# Reading a nanobody interface with the protease Prp

The target is the ribosomal processing cysteine protease Prp from Eubacteriales, possibly a single domain of it: MITIDIVRNKNNEIIGFTTSGHAYADEPGRDIVCAAVSMLTQTIVLGLYEVLEVKAAYSIKHGYLTCSIPEDISREKRQQVNILFETMVVGLKNIQENYCQYIDLHDKEV

The starting binder is a 125-residue nanobody: QVQLQESGGGLVQPGGSLRLSCAASGFTFEEYSMSWVRQAPGEGREWVSYISYLGILRNYADSVKGRFTIARDNVKNTLYLLMDSLKSDDTAVYYCARIDGDREYFPGEVVPDVWGQGTQVTVSS

Modelled complex:
């Protein structure tokens, strides 16, 4: 089971997320659900740095990823981050629709 | 018995290129994110680059961005740093470092839990 926790502020804006666990969807080395979630979430962290030039705190290892952003970013950057993070959530929900037994998506309030 | 052993350092002229390697043993290399950190004479340690355990996320210090490339080979348990357009300011001992994945870090604030012995890079005309 991959657990995904989305953290939002009072304005319903995503300020961070965490993924943990393993899907065990296939034989060892063929876990396509883990690969899909890892590629999607790591690409979002990369996009924060490379596309939006927004600094984030993150930690990444096998079976664990966490990312959070500072609250003191400009309104313009906040809006760009929102698009990126909401796109990630769209992707995660689509993976979940096809693999619901392997993904537990929690959308938490601050 | 966790070990990181760097190699590939040496003397190079400004504008030159160098490839550093780091052989990892005693742990499951593909489960860990890794970094390169350097230390110039008389200075503190400076984070250089980071690579996630799958190699998807790569990040660089501003001083090396566009010139250095971090890479890894999870089959050979080896971390690499490809250095191009070397400058005298790049002269340092370069350390391979394993990142503790249990807490968040901003880039440049990573706290490695395992270090290599370092390899000297000297950029001199």
């Amino acid at each position: 089971m991959i657990t995904i926790d989305i953290v939002r502020n009072k304005n319903n804006e995503i300020i961070g997320f965490t993924t943990s666990g393993h899907a065990y969807a296939d034989e060892p080395g063929r876990d396509i659900v883990c690969a899909a979630v890892s590629m999607l979430t790591q690409t979002i962290v990369l996009g924060l740095y490379e596309v939006l030039e927004v600094k984030a705190a993150y930690s990444i290892k096998h079976g664990y990823l966490t990312c959070s952003i500072p609250e003191d970013i400009s309104r313009e950057k906040r809006q760009q981050v929102n698009i990126l993070f909401e796109t990630m959530v769209v992707g995660l929900k689509n993976i979940q629709e096809n693999y619901c037994q392997y993904i537990d998506l929690h959308d938490k309030e601050v | 018995q966790v070990q990181l052993q760097e190699s590939g350092g040496g003397l190079v002229q400004p504008g030159g290129s160098l490839r550093l390697s780091c052989a990892a043993s005693g742990f499951t290399f593909e489960e860990y994110s890794m970094s390169w950190v350097r230390q110039a004479p008389g200075e503190g340690r400076e984070w250089v680059s980071y690579i996630s355990y799958l190699g998807i996320l790569r990040n660089y210090a501003d001083s090396v961005k566009g010139r250095f490339t971090i890479a890894r080979d999870n089959v050979k348990n080896t971390l690499y740093l490809l250095m191009d357009s070397l400058k005298s300011d790049d002269t340092a001992v370069y350390y391979c470092a394993r990142i503790d994945g249990d807490r968040e870090y901003f880039p440049g604030e990573v706290v490695p839990d395992v270090w290599g012995q370092g390899t000297q890079v000297t950029v001199s005309s």

The site combines a helical face of the target, including Ser38, Gln42 and Val45, with a strand from Ala57 to Lys61, the adjoining loop at His62 and a second strand carrying Tyr64 and Ser68. Numbering is sequential along each chain and follows no antibody scheme. All structures and outcomes are computed, with no experimental confirmation.

Every change is made to the working design, the best binder so far.

## Design 1

Problem: Could changing Arg103 to His and Glu104 to Phe weaken the interaction?

Solution: Yes, weaker binding is predicted. In CDR3, Arg103's backbone hydrogen-bonds to target Ser59, and Glu104 bonds to target Thr66 and Ser68. Phenylalanine lacks that polar side chain, a possible cause, but the variant cannot be placed reliably.

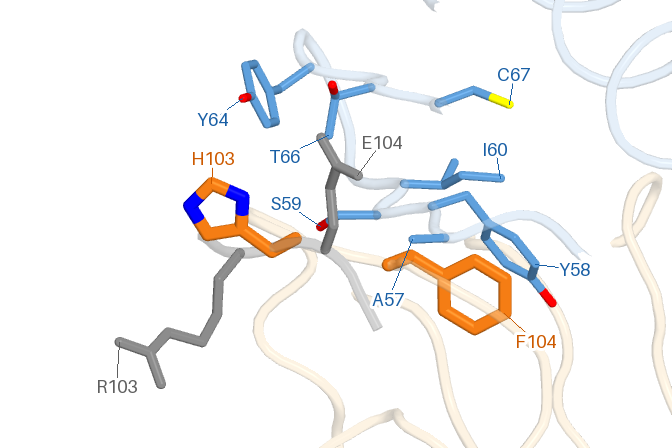
Arg103 to His and Glu104 to Phe on the earlier pose, with old side chains gray, new ones orange and target residues, including Ser59 and Thr66, blue. Each close-up shows one of several predicted models, with close polar atoms joined by dashes; the discussion ignores those that don't recur across predictions.

## Design 2

Problem: Does changing Tyr50 to Trp and Ile56 to Thr make the binder stickier?

Solution: No, it is modelled as less sticky. In CDR2, Tyr50 rests against target Tyr58, and Ile56 against target Met39 and Gln42. Tryptophan adds bulk and threonine removes hydrophobic surface, though their contacts are uncertain.

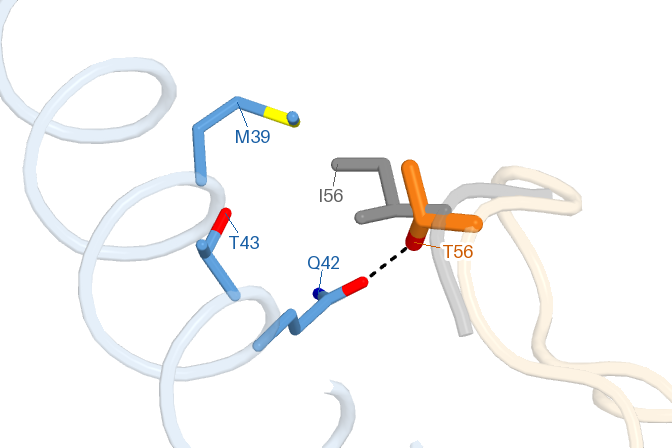
Ile56 to Thr beside target Met39 and Gln42.

## Design 3

Problem: Would changing Leu57 to Gly and Asn59 to Glu give better or worse binding?

Solution: Worse, by prediction, with no dependable pose. Leu57 lies against target Val45, Tyr58 and Ile60, while Asn59 hydrogen-bonds to that tyrosine. Glycine would plausibly leave this hydrophobic patch uncovered.

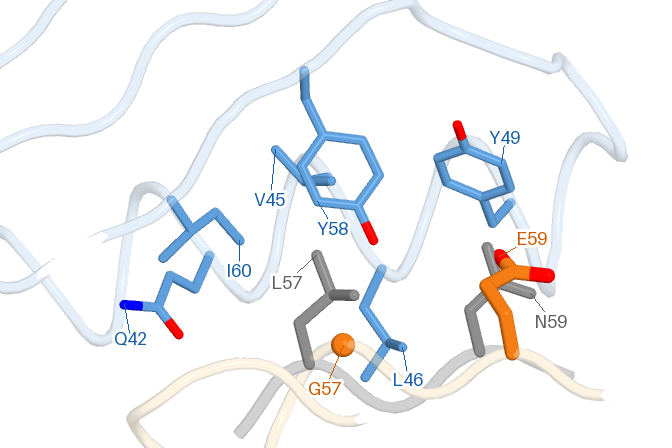
Leu57 to Gly and Asn59 to Glu near target Val45, Tyr58 and Ile60.

## Design 4

Problem: Could changing Glu31 to Asp and Tyr53 to Asp weaken the interaction?

Solution: Unlikely; it is predicted to strengthen, and both changes carry forward. In CDR1, Asp31 keeps the backbone bond and packing with target His62. Position 53 trades a bond to target Ser38 and packing against target Ile60, Lys61 and His62 for a bond to target Gln42. These contacts do not readily explain the gain.

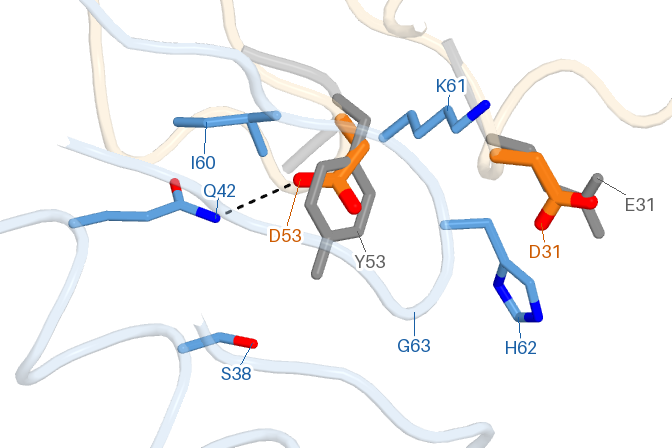
Glu31 to Asp and Tyr53 to Asp near target Gln42 and His62.

## Design 5

Problem: Does changing Asp53 to Tyr and Leu54 to Asp make the binder stickier?

Solution: Yes, far stickier in the prediction, and this becomes the working design. Tyr53 regains its former contacts. Where Leu54 only grazes target Ser38, Asp54 hydrogen-bonds to both it and target Gln42. Binder Tyr50, Leu57 and Glu104 also gain hydrogen bonds. The pair probably lets CDR2 satisfy the polar helix while keeping a ring against the strand.

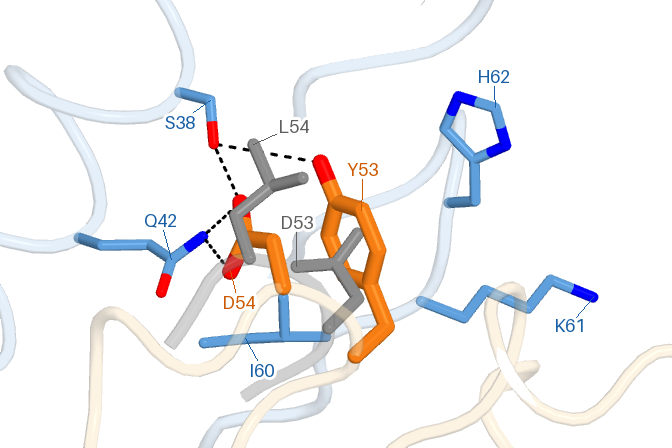
Asp53 to Tyr and Leu54 to Asp near target Ser38, Gln42 and His62.

## Design 6

Problem: Would changing Glu30 to Tyr, Tyr50 to Leu and Ser52 to Trp give better or worse binding?

Solution: Far worse, as computed. Tyr30 reaches target His62, and Trp52 spreads over target Val45, Tyr58 and Leu65. However, position 50 loses its bond to target Ile60, positions 52 and 57 theirs to target Gln42, and Asp54 its bond to target Ser38. Extra packing apparently cannot replace this polar network.

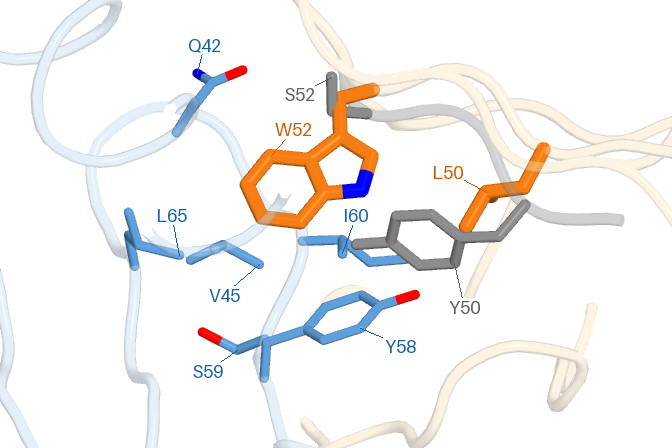
Ser52 to Trp and Tyr50 to Leu near target Gln42, Tyr58 and Ile60.

## Design 7

Problem: Could changing Glu30 to Asp and Tyr50 to Phe weaken the interaction?

Solution: Yes, a large loss is predicted. Phe50 still meets target Tyr58 but has no hydroxyl for the backbone of target Ile60. Asp30 makes no lasting contact, and Glu104 loses its bonds to target Ser68, so the hydroxyl may be only part of the cause.

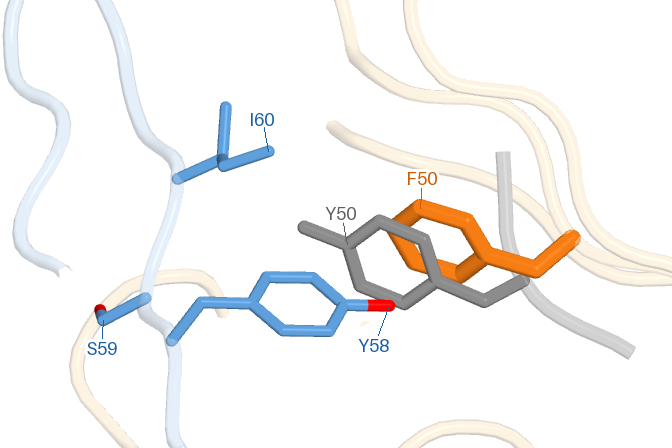
Tyr50 to Phe beside target Tyr58 and Ile60.

## Design 8

Problem: Does changing Ser33 to Asn, Asn59 to Tyr and Phe106 to Tyr make the binder stickier?

Solution: No, it is expected to be much less sticky. Asn33 keeps the bond to target Ile60, but Tyr59 exchanges a bond to target Tyr58 for packing, and Tyr106 loses target Pro70. Asp31 also leaves target His62, suggesting that the larger residues shift the fit.

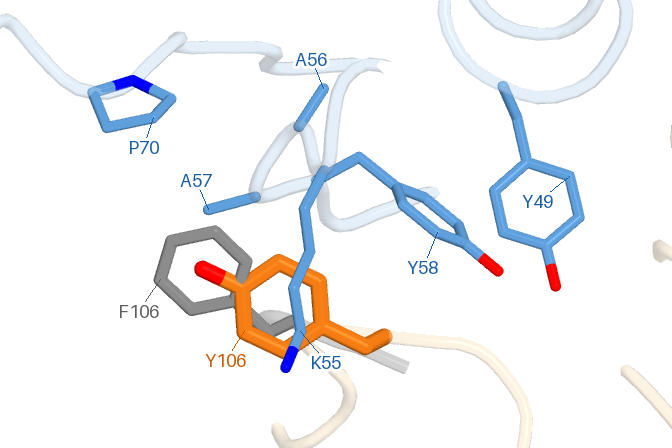
Phe106 to Tyr near target Lys55, Ala57 and Pro70.

## Design 9

Problem: Would changing Glu30 to Asp and Gly101 to Glu give better or worse binding?

Solution: Far worse binding is predicted. Glu30 only brushes target His62, as Gly101 does target Ser59, Lys61 and Tyr64. A long acidic side chain may fit poorly at 101, but no trustworthy pose confirms this.

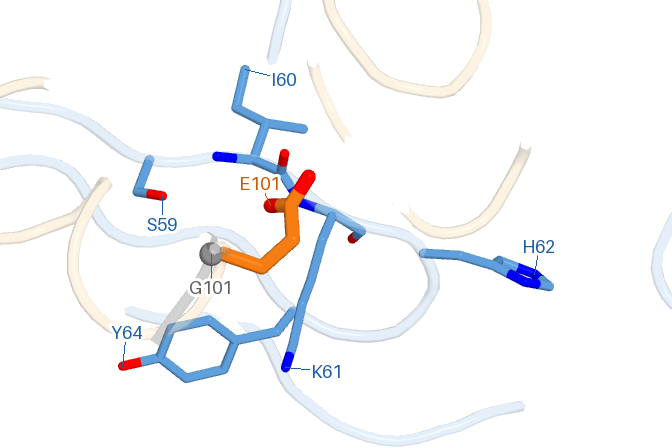
Gly101 to Glu on the earlier pose, near target Ser59, Lys61 and Tyr64.

## Design 10

Problem: Could changing Asp31 to Glu and Tyr53 to Leu weaken the interaction?

Solution: Yes, the modelled interaction is much weaker. Both positions keep their packing, but Glu31 forms no hydrogen bond to target His62, and neither Leu53 nor Asp54 bonds to target Ser38. The lost polar contacts are a likely cause.

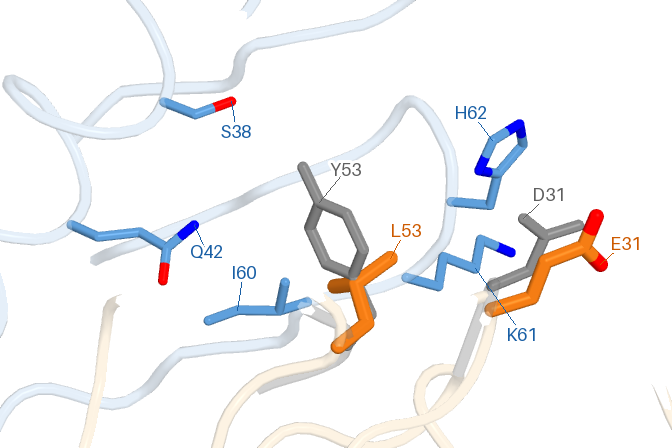
Asp31 to Glu and Tyr53 to Leu near target Ser38 and His62.

## Design 11

Problem: Does changing Tyr53 to Asn and Glu104 to Leu make the binder stickier?

Solution: No, far less sticky by prediction, and its placement is unresolved. Asparagine lacks the ring that covers target Ile60 to His62, and leucine's side chain cannot hydrogen-bond to target Ser68. Either loss could matter.

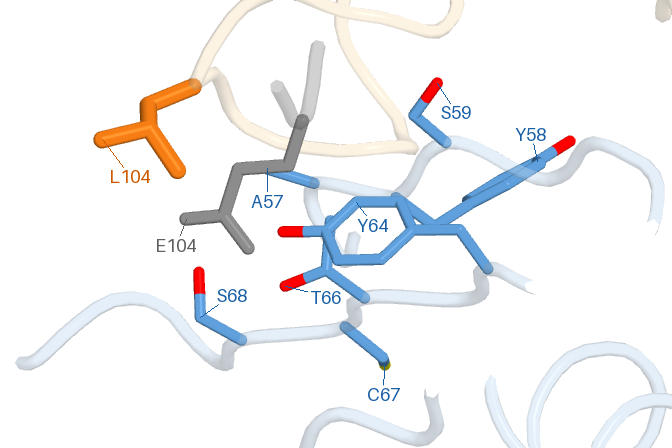
Glu104 to Leu on the earlier pose, near target Thr66 and Ser68.

## Design 12

Problem: Would changing Asp31 to Glu, Gly101 to Pro and Phe106 to Tyr give better or worse binding?

Solution: Much worse, as modelled. Pro101 gains a backbone bond to target Ser59 and contact with target Lys61. Yet Glu31 loses a bond to target His62, Tyr106 leaves target Pro70, and Asn59 no longer bonds to target Tyr58. These scattered losses may outweigh the local gain.

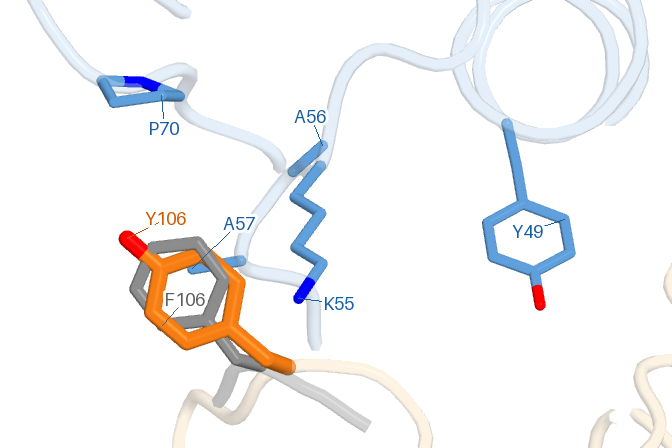
Phe106 to Tyr beside target Lys55, Ala56 and Pro70.

## Design 13

Problem: Could changing Ser52 to Leu and Tyr105 to Leu weaken the interaction?

Solution: Yes, it is predicted to weaken sharply. Ser52 bonds to target Gln42 beside target Ile60, while Tyr105 pairs backbones with target Tyr58. Leucine may crowd position 52, although the new contacts cannot be established.

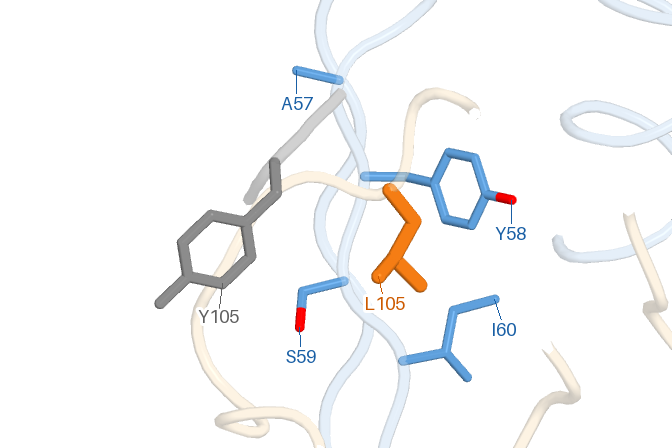
Tyr105 to Leu on the earlier pose, near target Tyr58 and Ser59.

## Design 14

Problem: Does changing Tyr53 to Leu, Gly101 to Ser and Tyr105 to Phe make the binder stickier?

Solution: No, it is computed to be far less sticky. Leucine removes the hydroxyl that reaches target Ser38, serine adds a side chain near target Ser59, and phenylalanine drops another hydroxyl. Without a reliable pose, the cause stays open.

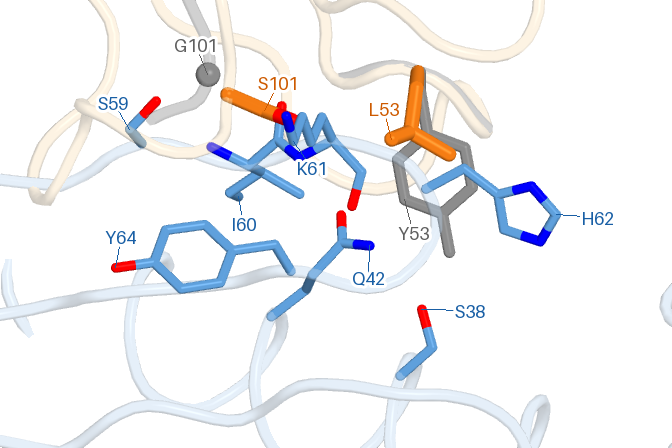
Tyr53 to Leu and Gly101 to Ser on the earlier pose, near target Ser38 and Ser59.

## Design 15

Problem: Would changing Ser52 to Gly, Ile56 to Leu and Ile99 to Leu give better or worse binding?

Solution: The prediction is far worse. Gly52 gives up target Gln42 and Ile60, Leu56 loses target Met39, and Leu99 loses a faint contact with target Ser59. Tyr50 and Asp54 also shed hydrogen bonds, suggesting that CDR2 sits more loosely.

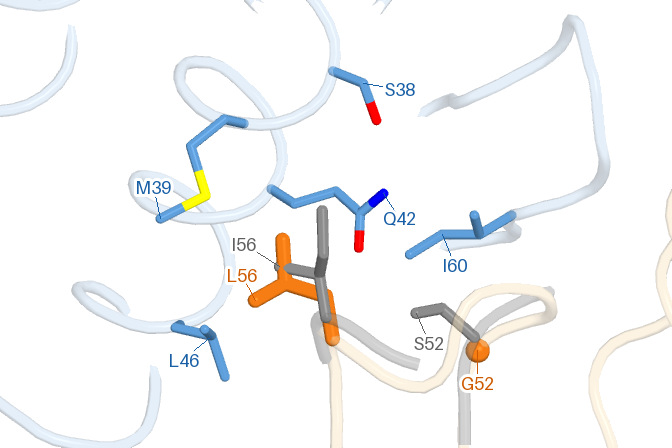
Ile56 to Leu and Ser52 to Gly near target Met39, Gln42 and Ile60.

## Design 16

Problem: Could changing Asp31 to Asn, Gly101 to Asn and Phe106 to Thr weaken the interaction?

Solution: Unlikely; stronger binding is predicted, and all three enter the working design. Asn31 preserves the contacts with target His62, and Asn101 hydrogen-bonds to target Ser59. Nearby, Asp100 gains a salt bridge to target Lys61, and Asp102 engages target Tyr64. These polar gains seem to outweigh the reduced packing at 106 and the loss of Tyr50's bond to target Ile60 and Arg103's to target Ser59.

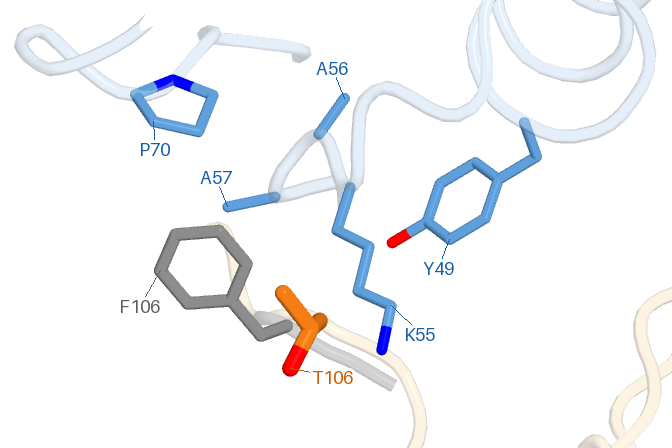
Phe106 to Thr near target Tyr49, Lys55 and Ala57.

## Design 17

Problem: Does changing Ser33 to Ala, Tyr50 to Phe and Leu57 to Phe make the binder stickier?

Solution: No, it is expected to be less sticky. Phe57 extends to target Leu46 and Tyr49, and Phe50 to target Ile60, but Ala33 loses the bond to that isoleucine's backbone. The added hydrophobic contact apparently fails to compensate.

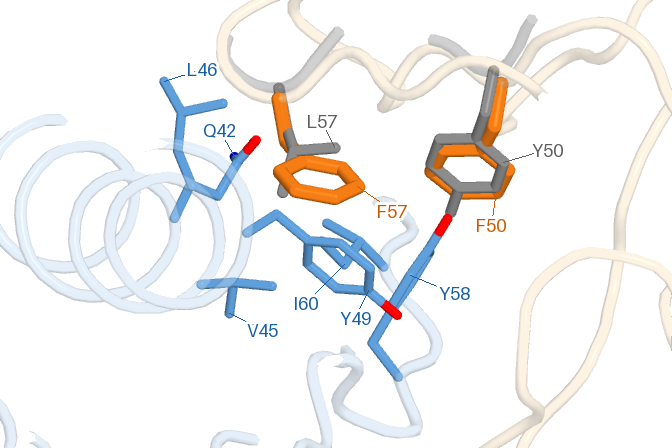
Leu57 to Phe and Tyr50 to Phe near target Leu46, Tyr49 and Ile60.

## Design 18

Problem: Would changing Ser52 to His and Pro107 to Val give better or worse binding?

Solution: Far worse, by prediction. Histidine may be too large between target Gln42 and Ile60, and valine may relax the loop where Pro107 meets target Tyr58. Both ideas are tentative because the variant's position is uncertain.

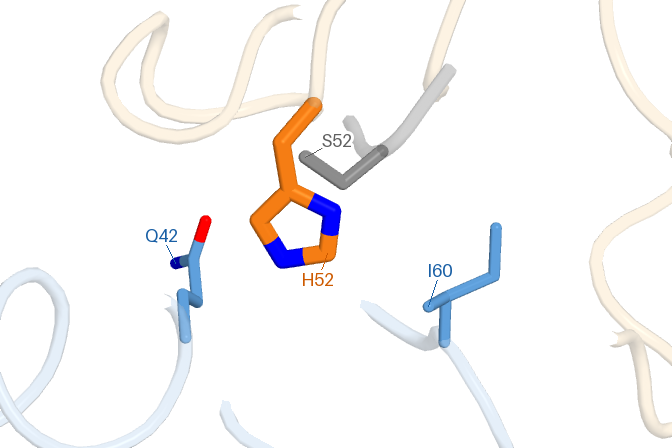
Ser52 to His beside target Gln42 and Ile60.

## What this target wants

Design 16 is the best overall and is predicted to bind far better than the start. It carries Glu31 to Asn, Leu54 to Asp, Gly101 to Asn and Phe106 to Thr.

Its sequence is: QVQLQESGGGLVQPGGSLRLSCAASGFTFENYSMSWVRQAPGEGREWVSYISYDGILRNYADSVKGRFTIARDNVKNTLYLLMDSLKSDDTAVYYCARIDNDREYTPGEVVPDVWGQGTQVTVSS

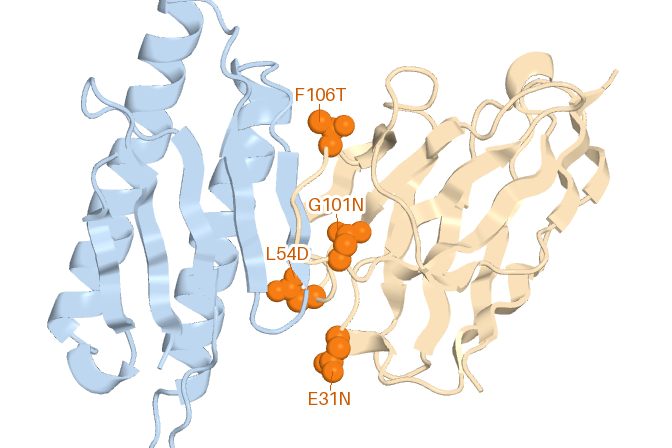
The final complex, with target pale blue, binder pale orange and side chains that differ from the start as orange spheres.

The predictions favor hydrogen bonds along the target's strand and loop: binder Tyr105 to target Tyr58 through their backbones, Asn101 to target Ser59, Ser33 to target Ile60, and a short Asn or Asp at 31 to target His62. Acidic binder residues suit positions 100 and 102, facing target Lys61, and 104, facing target Ser68.

In CDR2, they favor a small Ser52 and a polar Asp54 at target Gln42, with Asn59 bonding to target Tyr58. Binder Tyr50, Tyr53, Ile56 and Leu57 supply the packing, while a ring at 106 appears dispensable.

They disfavor designs that enlarge or remove the side chain at 52, make 104 hydrophobic, or trade hydrogen bonds for bulk. Because every design combines changes, each single-position preference remains an inference.